User: What surface does this nanobody cover on its target, the Rieske 2Fe-2S domain-containing protein from Tenacibaculum?

Target sequence: MNAIIDLSLPEFSGLLVPGGESQNVIQGRNVFIFRTGASGYRAFDQQCPEQNCSSLMTFNGVEISCPCDDKKYNYLSGGAPLDGKGCNALLYFVTPISNNQLRISR

Starting nanobody sequence: EVQLLESGGGLVQPGGSLRLSCAASGFTVRDYNMSWVRQAPGKGPEWVSGIFNLKDFTYYADSVQGRFTISRDNSKNTLYLQMNSLRAEDTAVYYCARRYRRRGVFTTLWEHFDSRGQGTLVTVSS

Here is the predicted structure of the unmutated complex.
């Protein structure tokens, strides 16, 4: 993944307020984007991180969870499972390019 | 029914402190990302601070970083804003607001929130 996203586009409008989120298809991947501060962002692949699950994770306004096993993930940092066991959610690098553009990369 | 009731505003001198409260009913504050938004007379709304539902992670506008502290008391279902080192430019009506959970296209600041209170006035003047 190496994508530039334009935050001024309507599909990213959930990110215009700090604390918001967006769910997008970016270069064929389903991605969560969270605005974790005035200038901070986190991006995660929506694919459940455990190998036995082909489902996408969900976000209910409170937590990211995988429907295969109901595991929850820390979306405010590195995607660690809240129970401390198993794989992290796949974190993308998010690099600001300009006032309205982010680079999302692997 | 969702309700948010702000209180604690008043007149204070520059350098002073105030603590705002926001009593919530009809929902559990812990389950939502909550924010303080302020609106100075004749100005558009400005986002001030927020607290995430996960682990009480907090975040601030650059203009208030280091001076304001957002917190919540889950047993009282109440959000707080501790405002220290107040300045004249902090004069505004302060609103407590609940972050909208639904995906959508938003064009204004207030559209990002599905609920807010009536506001409490903070005046900072000597």
């Amino acid at each position: 993944m190496n994508a530039i996203i334009d935050l001024s586009l309507p599909e990213f409008s959930g990110l215009l307020v700090p604390g918001g989120e967006s769910q997008n298809v970016i270069q064929g991947r389903n991605v969560f984007i969270f605005r974790t501060g005035a200038s901070g962002y986190r991006a995660f692949d929506q694919q459940c991180p455990e190998q036995n699950c082909s489902s996408l994770m969900t976000f209910n306004g409170v937590e990211i969870s995988c429907p295969c096993d109901d595991k929850k993930y820390n979306y405010l940092s590195g995607g660690a499972p809240l129970d401390g066991k198993g794989c992290n959610a796949l974190l993308y690098f998010v690099t600001p390019i300009s006032n309205n553009q982010l680079r999302i990369s692997r | 029914e969702v309700q948010l009731l702000e209180s604690g505003g008043g007149l204070v001198q520059p350098g002073g402190s105030l603590r705002l409260s926001c009593a919530a009913s009809g929902f559990t504050v812990r389950d939502y990302n909550m924010s303080w938004v302020r609106q100075a007379p004749g100005k558009g709304p400005e986002w001030v601070s927020g607290i995430f539902n996960l682990k009480d992670f907090t975040y601030y506008a650059d203009s208030v970083q280091g001076r304001f502290t957002i917190s919540r008391d889950n047993s009282k279902n109440t959000l707080y804003l501790q405002m220290n080192s107040l300045r004249a430019e902090d004069t505004a009506v302060y609103y407590c607001a609940r972050r909208y959970r639904r995906r959508g296209v938003f064009t204004t600041l207030w559209e990002h929130f599905d609920s807010r209170g009536q506001g409490t006035l903070v005046t900072v003047s000597s």

Model: It covers a patch made mostly of loops, with nonpolar side chains and exposed backbone. The nanobody's CDR3 loop lies across target Pro10, Ser13, Gly14, Leu16, Val17 and Gln23. Its CDR2 loop covers target Pro18, Gly19, Thr36, Gly37, Val62 and Asn74 through Leu76, while framework Trp47 also meets target Pro18. All structures and binding effects here are computed, not measured, and may be mistaken.

User: With the starting design as the current lead, what does N33D/Y59F/F106L do?

Model: It is expected to hurt. In the lead, binder Tyr59 in CDR2 hydrogen-bonds to the backbone of target Pro18, Phe106 in CDR3 rests on target Ser13 and Gly14, and Asn33 in CDR1 only grazes the surface. Phenylalanine at 59 lacks the hydroxyl for that bond, a plausible cost, but the candidate has no reliable pose and the mutations cannot be judged separately.

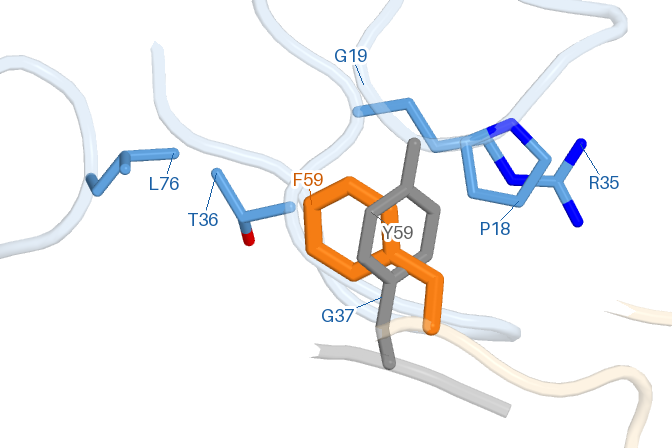
Y59F near target Pro18, Gly19 and Gly37, with the old side chain gray, the new one orange and target residues blue. Dashes in these pictures mark polar contacts in a single prediction; the text goes by what most predictions agree on, which may be fewer bonds.

User: What about L54K/Y59T/R101D?

Model: The modelled interaction gets weaker. Binder Leu54 in CDR2 lies against target Asn74, Tyr75 and Leu76, and Arg101 in CDR3 brushes the target loop around Gly61. Lysine may suit that largely nonpolar site poorly, and threonine at 59 may fall short of target Pro18. Both are inferences, since the new arrangement is uncertain.

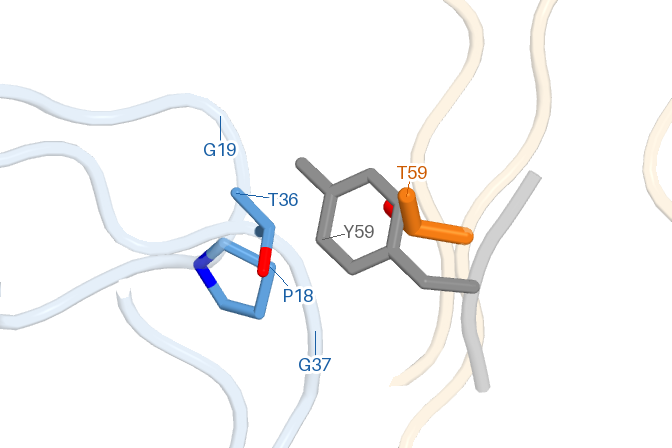
Y59T beside target Pro18, Gly19, Thr36 and Gly37.

User: How does D31I/N53Y/F106I fare?

Model: This combination is predicted to hurt. Binder Asn53 in CDR2 hydrogen-bonds to target Tyr75 and the backbone of target Val62, which Asp31 in CDR1 hardly reaches. The candidate adds bulk at 53, removes a charge at 31 and loses the ring over target Gly14. Without a dependable pose, no single change can be blamed.

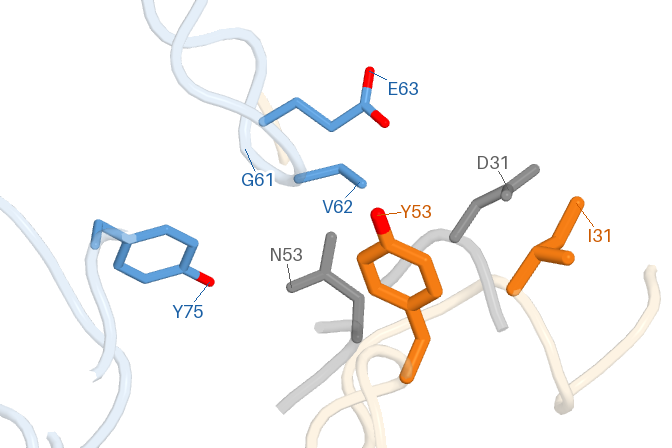
N53Y and D31I near target Gly61, Val62, Glu63 and Tyr75.

User: And D31P alone?

Model: Predicted binding weakens. The faint contact of binder Asp31 with target Val62 does not explain this, and the candidate's placement is unclear. Proline restricts the backbone and might distort CDR1.

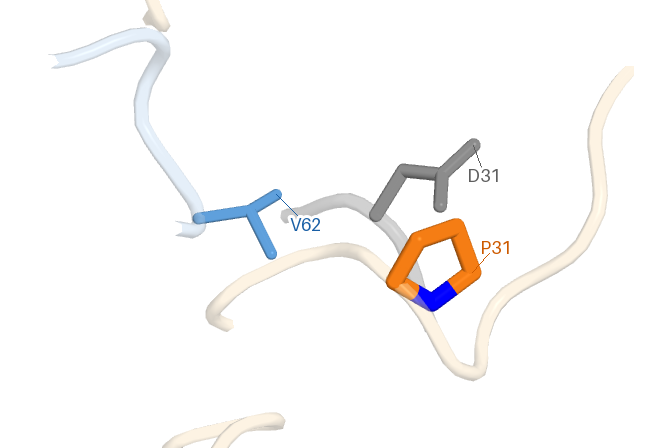
D31P beside target Val62.

User: What happens with R103G?

Model: The mutation is expected to hurt. Binder Arg103 in CDR3 lies along target Gln23 and hydrogen-bonds to its backbone. Glycine has no side chain to do either and makes a loop more flexible. That could account for the loss, though no trustworthy structure confirms it.

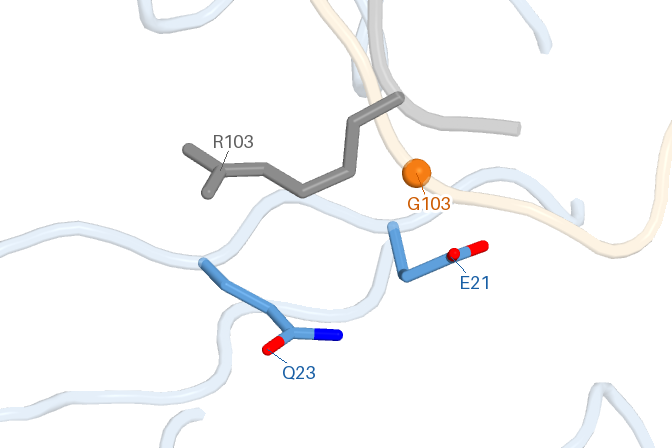
R103G near target Glu21 and Gln23.

User: What does F113M do?

Model: The modelled interaction is about unchanged, so the starting design remains the current lead. Binder Phe113 in CDR3 touches target Val17. Methionine is also nonpolar and might serve similarly, but its contacts cannot be assigned with confidence.

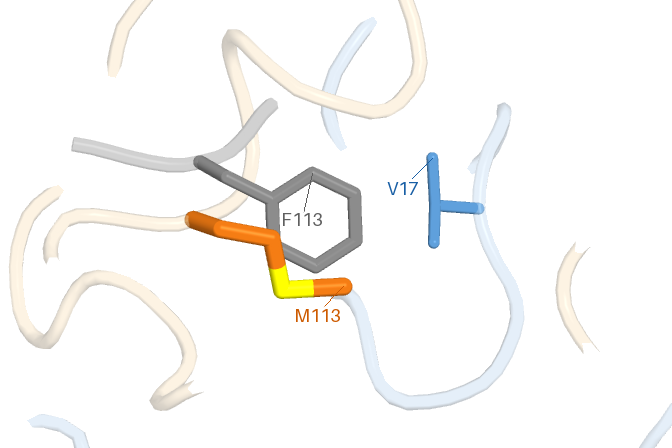
F113M beside target Val17.

User: How about N53A?

Model: The modelled interaction gets much stronger, and this candidate becomes the current lead. Binder Ala53 still touches target Val62 but gives up asparagine's hydrogen bonds. Its neighbours adjust: binder Leu54 gains target Glu63, binder Lys55 gains target Leu76, and binder Phe52 and Leu54 leave target Tyr75. Perhaps asparagine holds CDR2 in a less favorable position. An interface hydrogen bond need not be a net gain, because its partners must first give up bonds to water.

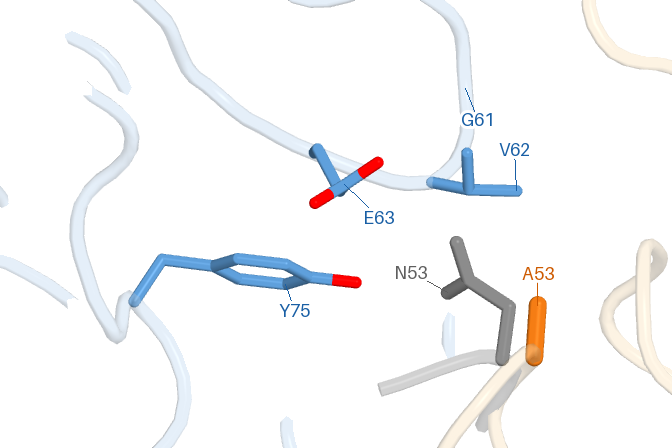
N53A near target Gly61, Val62, Glu63 and Tyr75.

User: With Ala53 in place, what does F52L do?

Model: It is expected to hurt badly. Binder Phe52 in CDR2 spans target Gly19, Thr36 and Leu76, which belong to separate stretches of chain. Leucine keeps the nonpolar character but probably cannot bridge them as a broad ring does. Where it would sit is uncertain.

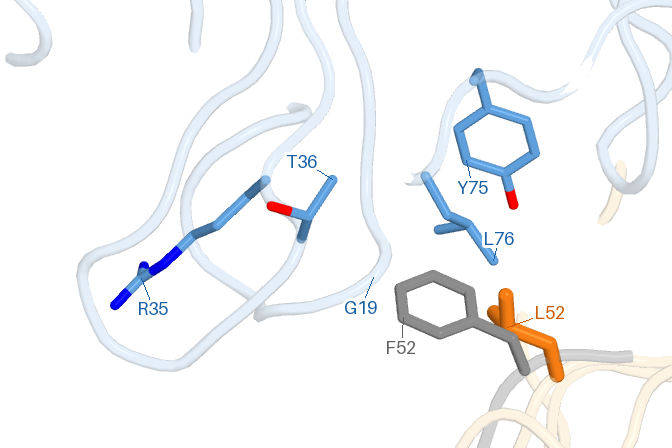
F52L among target Gly19, Thr36, Tyr75 and Leu76.

User: And L54I/F57K/H112L?

Model: Predicted binding falls sharply. In the lead, binder Leu54 meets target Val62 and Glu63, Phe57 in CDR2 covers target Leu76, and His112 in CDR3 lies on target Gly14 and Val17. Altered branching, a charge beside a nonpolar residue and the loss of flat rings could each contribute, but no reliable pose distinguishes them.

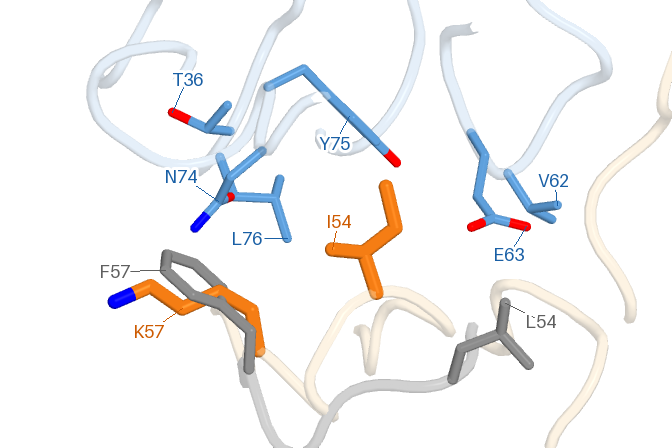
L54I and F57K, laid onto the lead's pose, near target Val62, Glu63 and Leu76.

User: What about F52Y/R103G/H112F?

Model: The modelled interaction becomes far weaker, with no settled pose. R103G, already unfavorable alone in the starting design, removes the side chain that reaches target Gln23. The added hydroxyl at binder position 52 may fit poorly near target Thr36 and Leu76, as may the larger ring at 112 over target Gly14. Their shares are unknown.

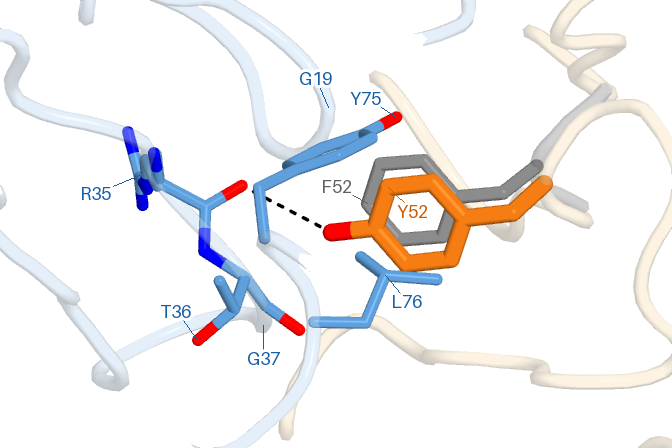
F52Y among target Gly19, Thr36, Gly37 and Leu76.

User: What does L54N do?

Model: It is expected to hurt. Binder Leu54 rests against target Val62 and Glu63, whereas asparagine makes no lasting contact. A polar amide probably gains less than leucine from leaving water to cover this surface.

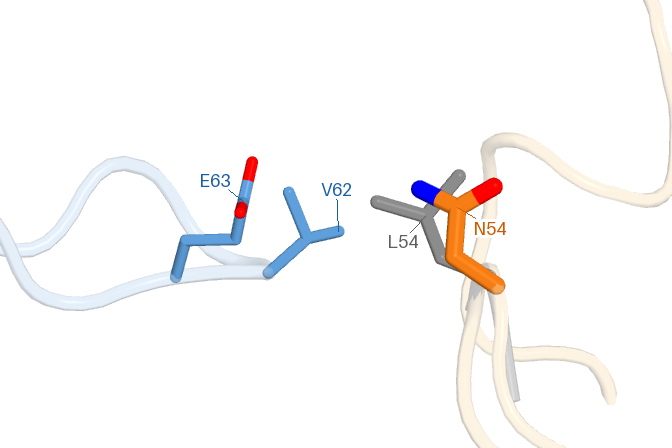
L54N beside target Val62 and Glu63.

User: And H112F by itself?

Model: The modelled interaction gets much weaker. Binder Phe112 keeps target Gly14 and Val17 and adds Leu16. However, binder Phe106 no longer rests on target Ser13, binder Phe113 leaves target Val17, and the hydrogen bond from Arg99 in CDR3 moves from the backbone of target Pro18 to that of Gly19. The larger ring seems to gain local contact at the expense of the rest of the loop.

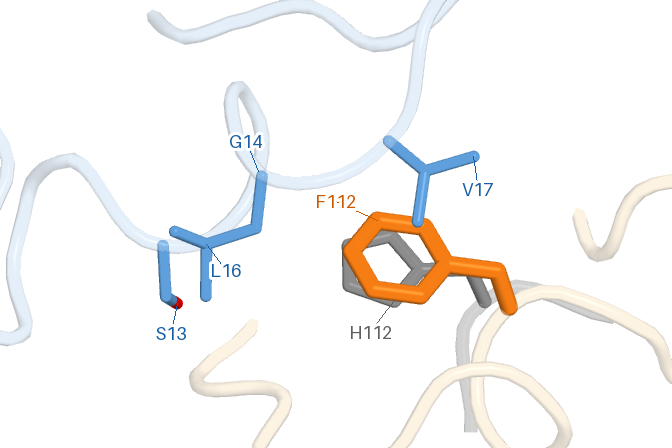
H112F near target Ser13, Gly14, Leu16 and Val17.

User: How does R99L compare with the lead?

Model: A large loss of binding is predicted. Leucine preserves binder Arg99's contact with target Val17 and Gly19, but its side chain cannot hydrogen-bond to the backbone of target Pro18. Binder Trp47 also loses target Val17. A new bond from binder Asn33 to the target Gly19 backbone and contact between binder His112 and target Leu16 apparently fail to compensate, suggesting that arginine's polar tip matters.

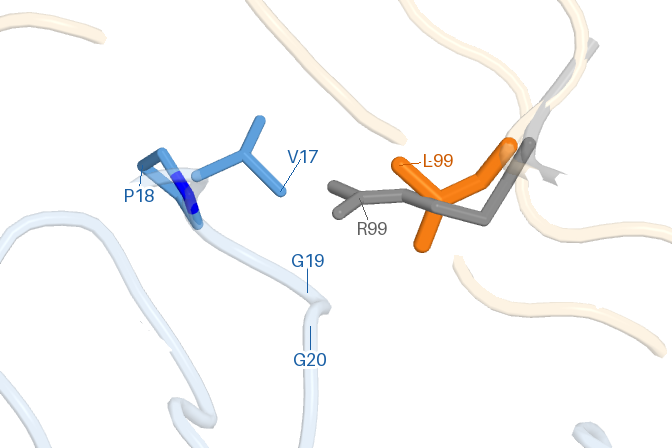
R99L near target Val17, Pro18, Gly19 and Gly20.

User: What about R102G?

Model: It is expected to help, and Gly102 joins Ala53 in the current lead. Neither residue at this CDR3 position makes steady contact with the target, so contacts do not explain the gain. Glycine might ease a turn, or relieve repulsion within a run of arginines.

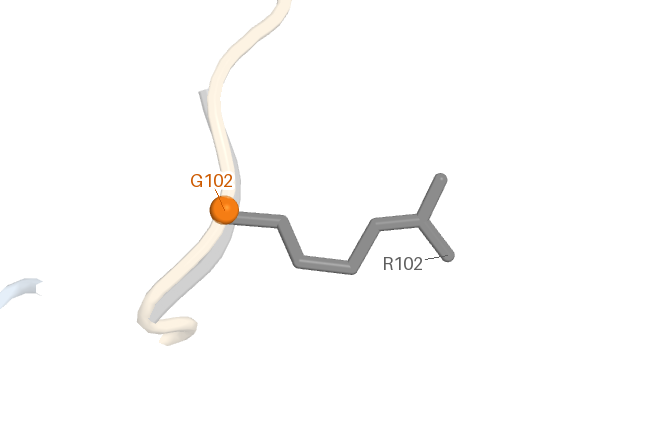
R102G, with no target residue close enough to be drawn.

User: What does A53K/K55F/L109V do?

Model: The modelled interaction gets stronger, and all three mutations enter the current lead. Binder Lys53 keeps target Val62 and adds a salt bridge to target Glu63. In CDR2, Phe55 lies on target Asn74 and Leu82, replacing lysine's contact with target Leu76. In CDR3, Val109 touches target Val17 as leucine does. Binder Leu54 also shifts from target Val62 and Glu63 to Asn74, Tyr75 and Leu76. Charge pairing and added nonpolar coverage are plausible benefits, but no mutation can be credited alone.

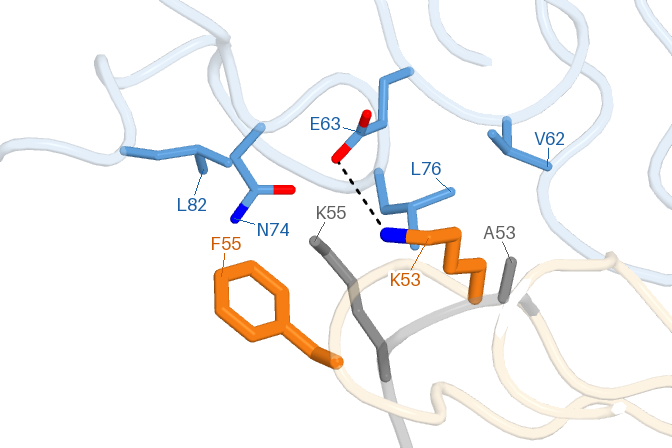
K55F and A53K near target Val62, Glu63, Asn74, Leu76 and Leu82.

User: From there, how does F55I/Y59N/R99Q fare?

Model: It is expected to hurt greatly. The binder loses the ring at 55 that covers target Asn74 and Leu82, and the ring at 59 over target Pro18, Gly19 and Gly37. Glutamine at 99 can donate a hydrogen bond but may be too short to reach target Pro18. With the pose in doubt, these remain possible causes.

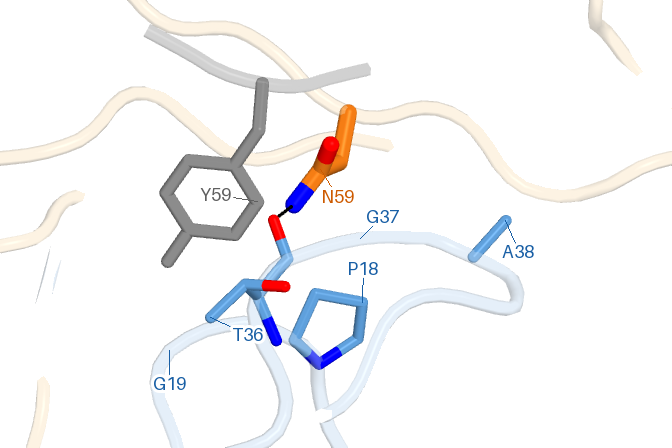
Y59N near target Pro18, Gly19, Thr36 and Gly37.

User: And F113P?

Model: Predicted binding is far weaker, and the candidate cannot be placed reliably. Binder Phe113 touches target Val17 in the lead. Since methionine is tolerated here in the starting design, proline's short reach or backbone constraint is a likelier cause than the loss of aromatic character.

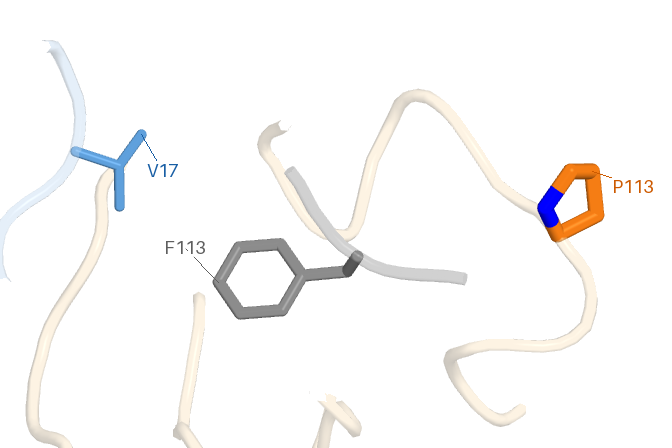
F113P, laid onto the lead's pose, beside target Val17.

User: What happens with L54W?

Model: The modelled interaction weakens sharply. Binder Leu54 fits against target Asn74, Tyr75, Leu76 and Leu82, while tryptophan keeps only Leu82 and adds Glu63. Binder Phe52 gains target Tyr75, but binder Asn33 loses its bond to the target Gly61 backbone, and binder Phe106 stops resting on target Ser13. The bulky ring probably does not fit leucine's site and shifts the wider interface.

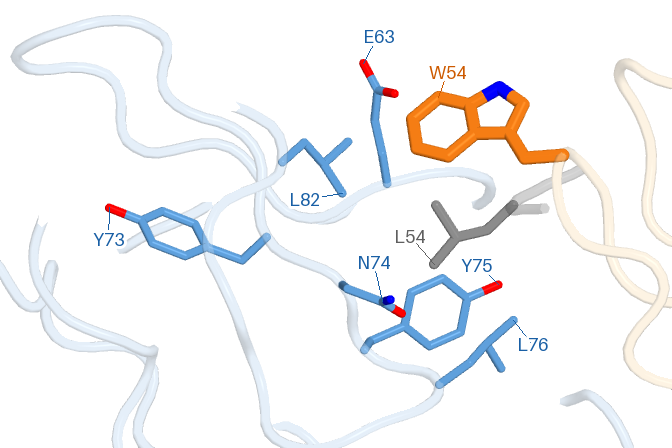
L54W among target Glu63, Asn74, Tyr75, Leu76 and Leu82.

User: Which candidate ranks best overall?

Model: The one carrying N53K/K55F/R102G/L109V relative to the start. It is predicted to bind much more strongly than the starting design, and its interface is modelled with confidence.

Its sequence is: EVQLLESGGGLVQPGGSLRLSCAASGFTVRDYNMSWVRQAPGKGPEWVSGIFKLFDFTYYADSVQGRFTISRDNSKNTLYLQMNSLRAEDTAVYYCARRYRGRGVFTTVWEHFDSRGQGTLVTVSS

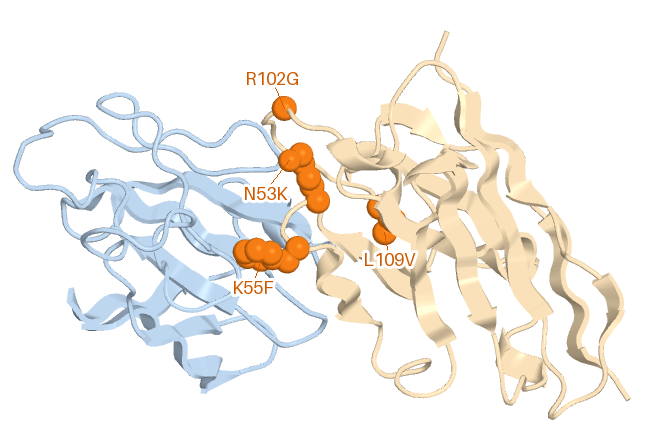
The whole complex, with the target pale blue, the binder pale orange and the side chains that differ from the start as orange spheres.

User: What does this target want from a binder?

Model: The predictions favor closely fitted nonpolar coverage from CDR2: phenylalanine at 52 across target Gly19, Thr36 and Leu76, and leucine at 54 against target Asn74 through Leu76. Binder Phe55, Phe57 and Tyr59 extend that surface, and Lys53 pairs with target Glu63, though support for these comes only from combined mutations. Alanine at 53 is also strongly favored over asparagine.

In CDR3, they favor arginines at 99 and 103, whose long side chains reach the target backbone at Pro18 and Gln23, and glycine at 102, away from the target. Around target Val17, they favor histidine at binder position 112, with nonpolar side chains at 109 and 113.

The changes they advise against are proline at binder positions 31 or 113, leucine at 52, asparagine or tryptophan at 54, phenylalanine at 112, and removing the arginines that bond to the target backbone.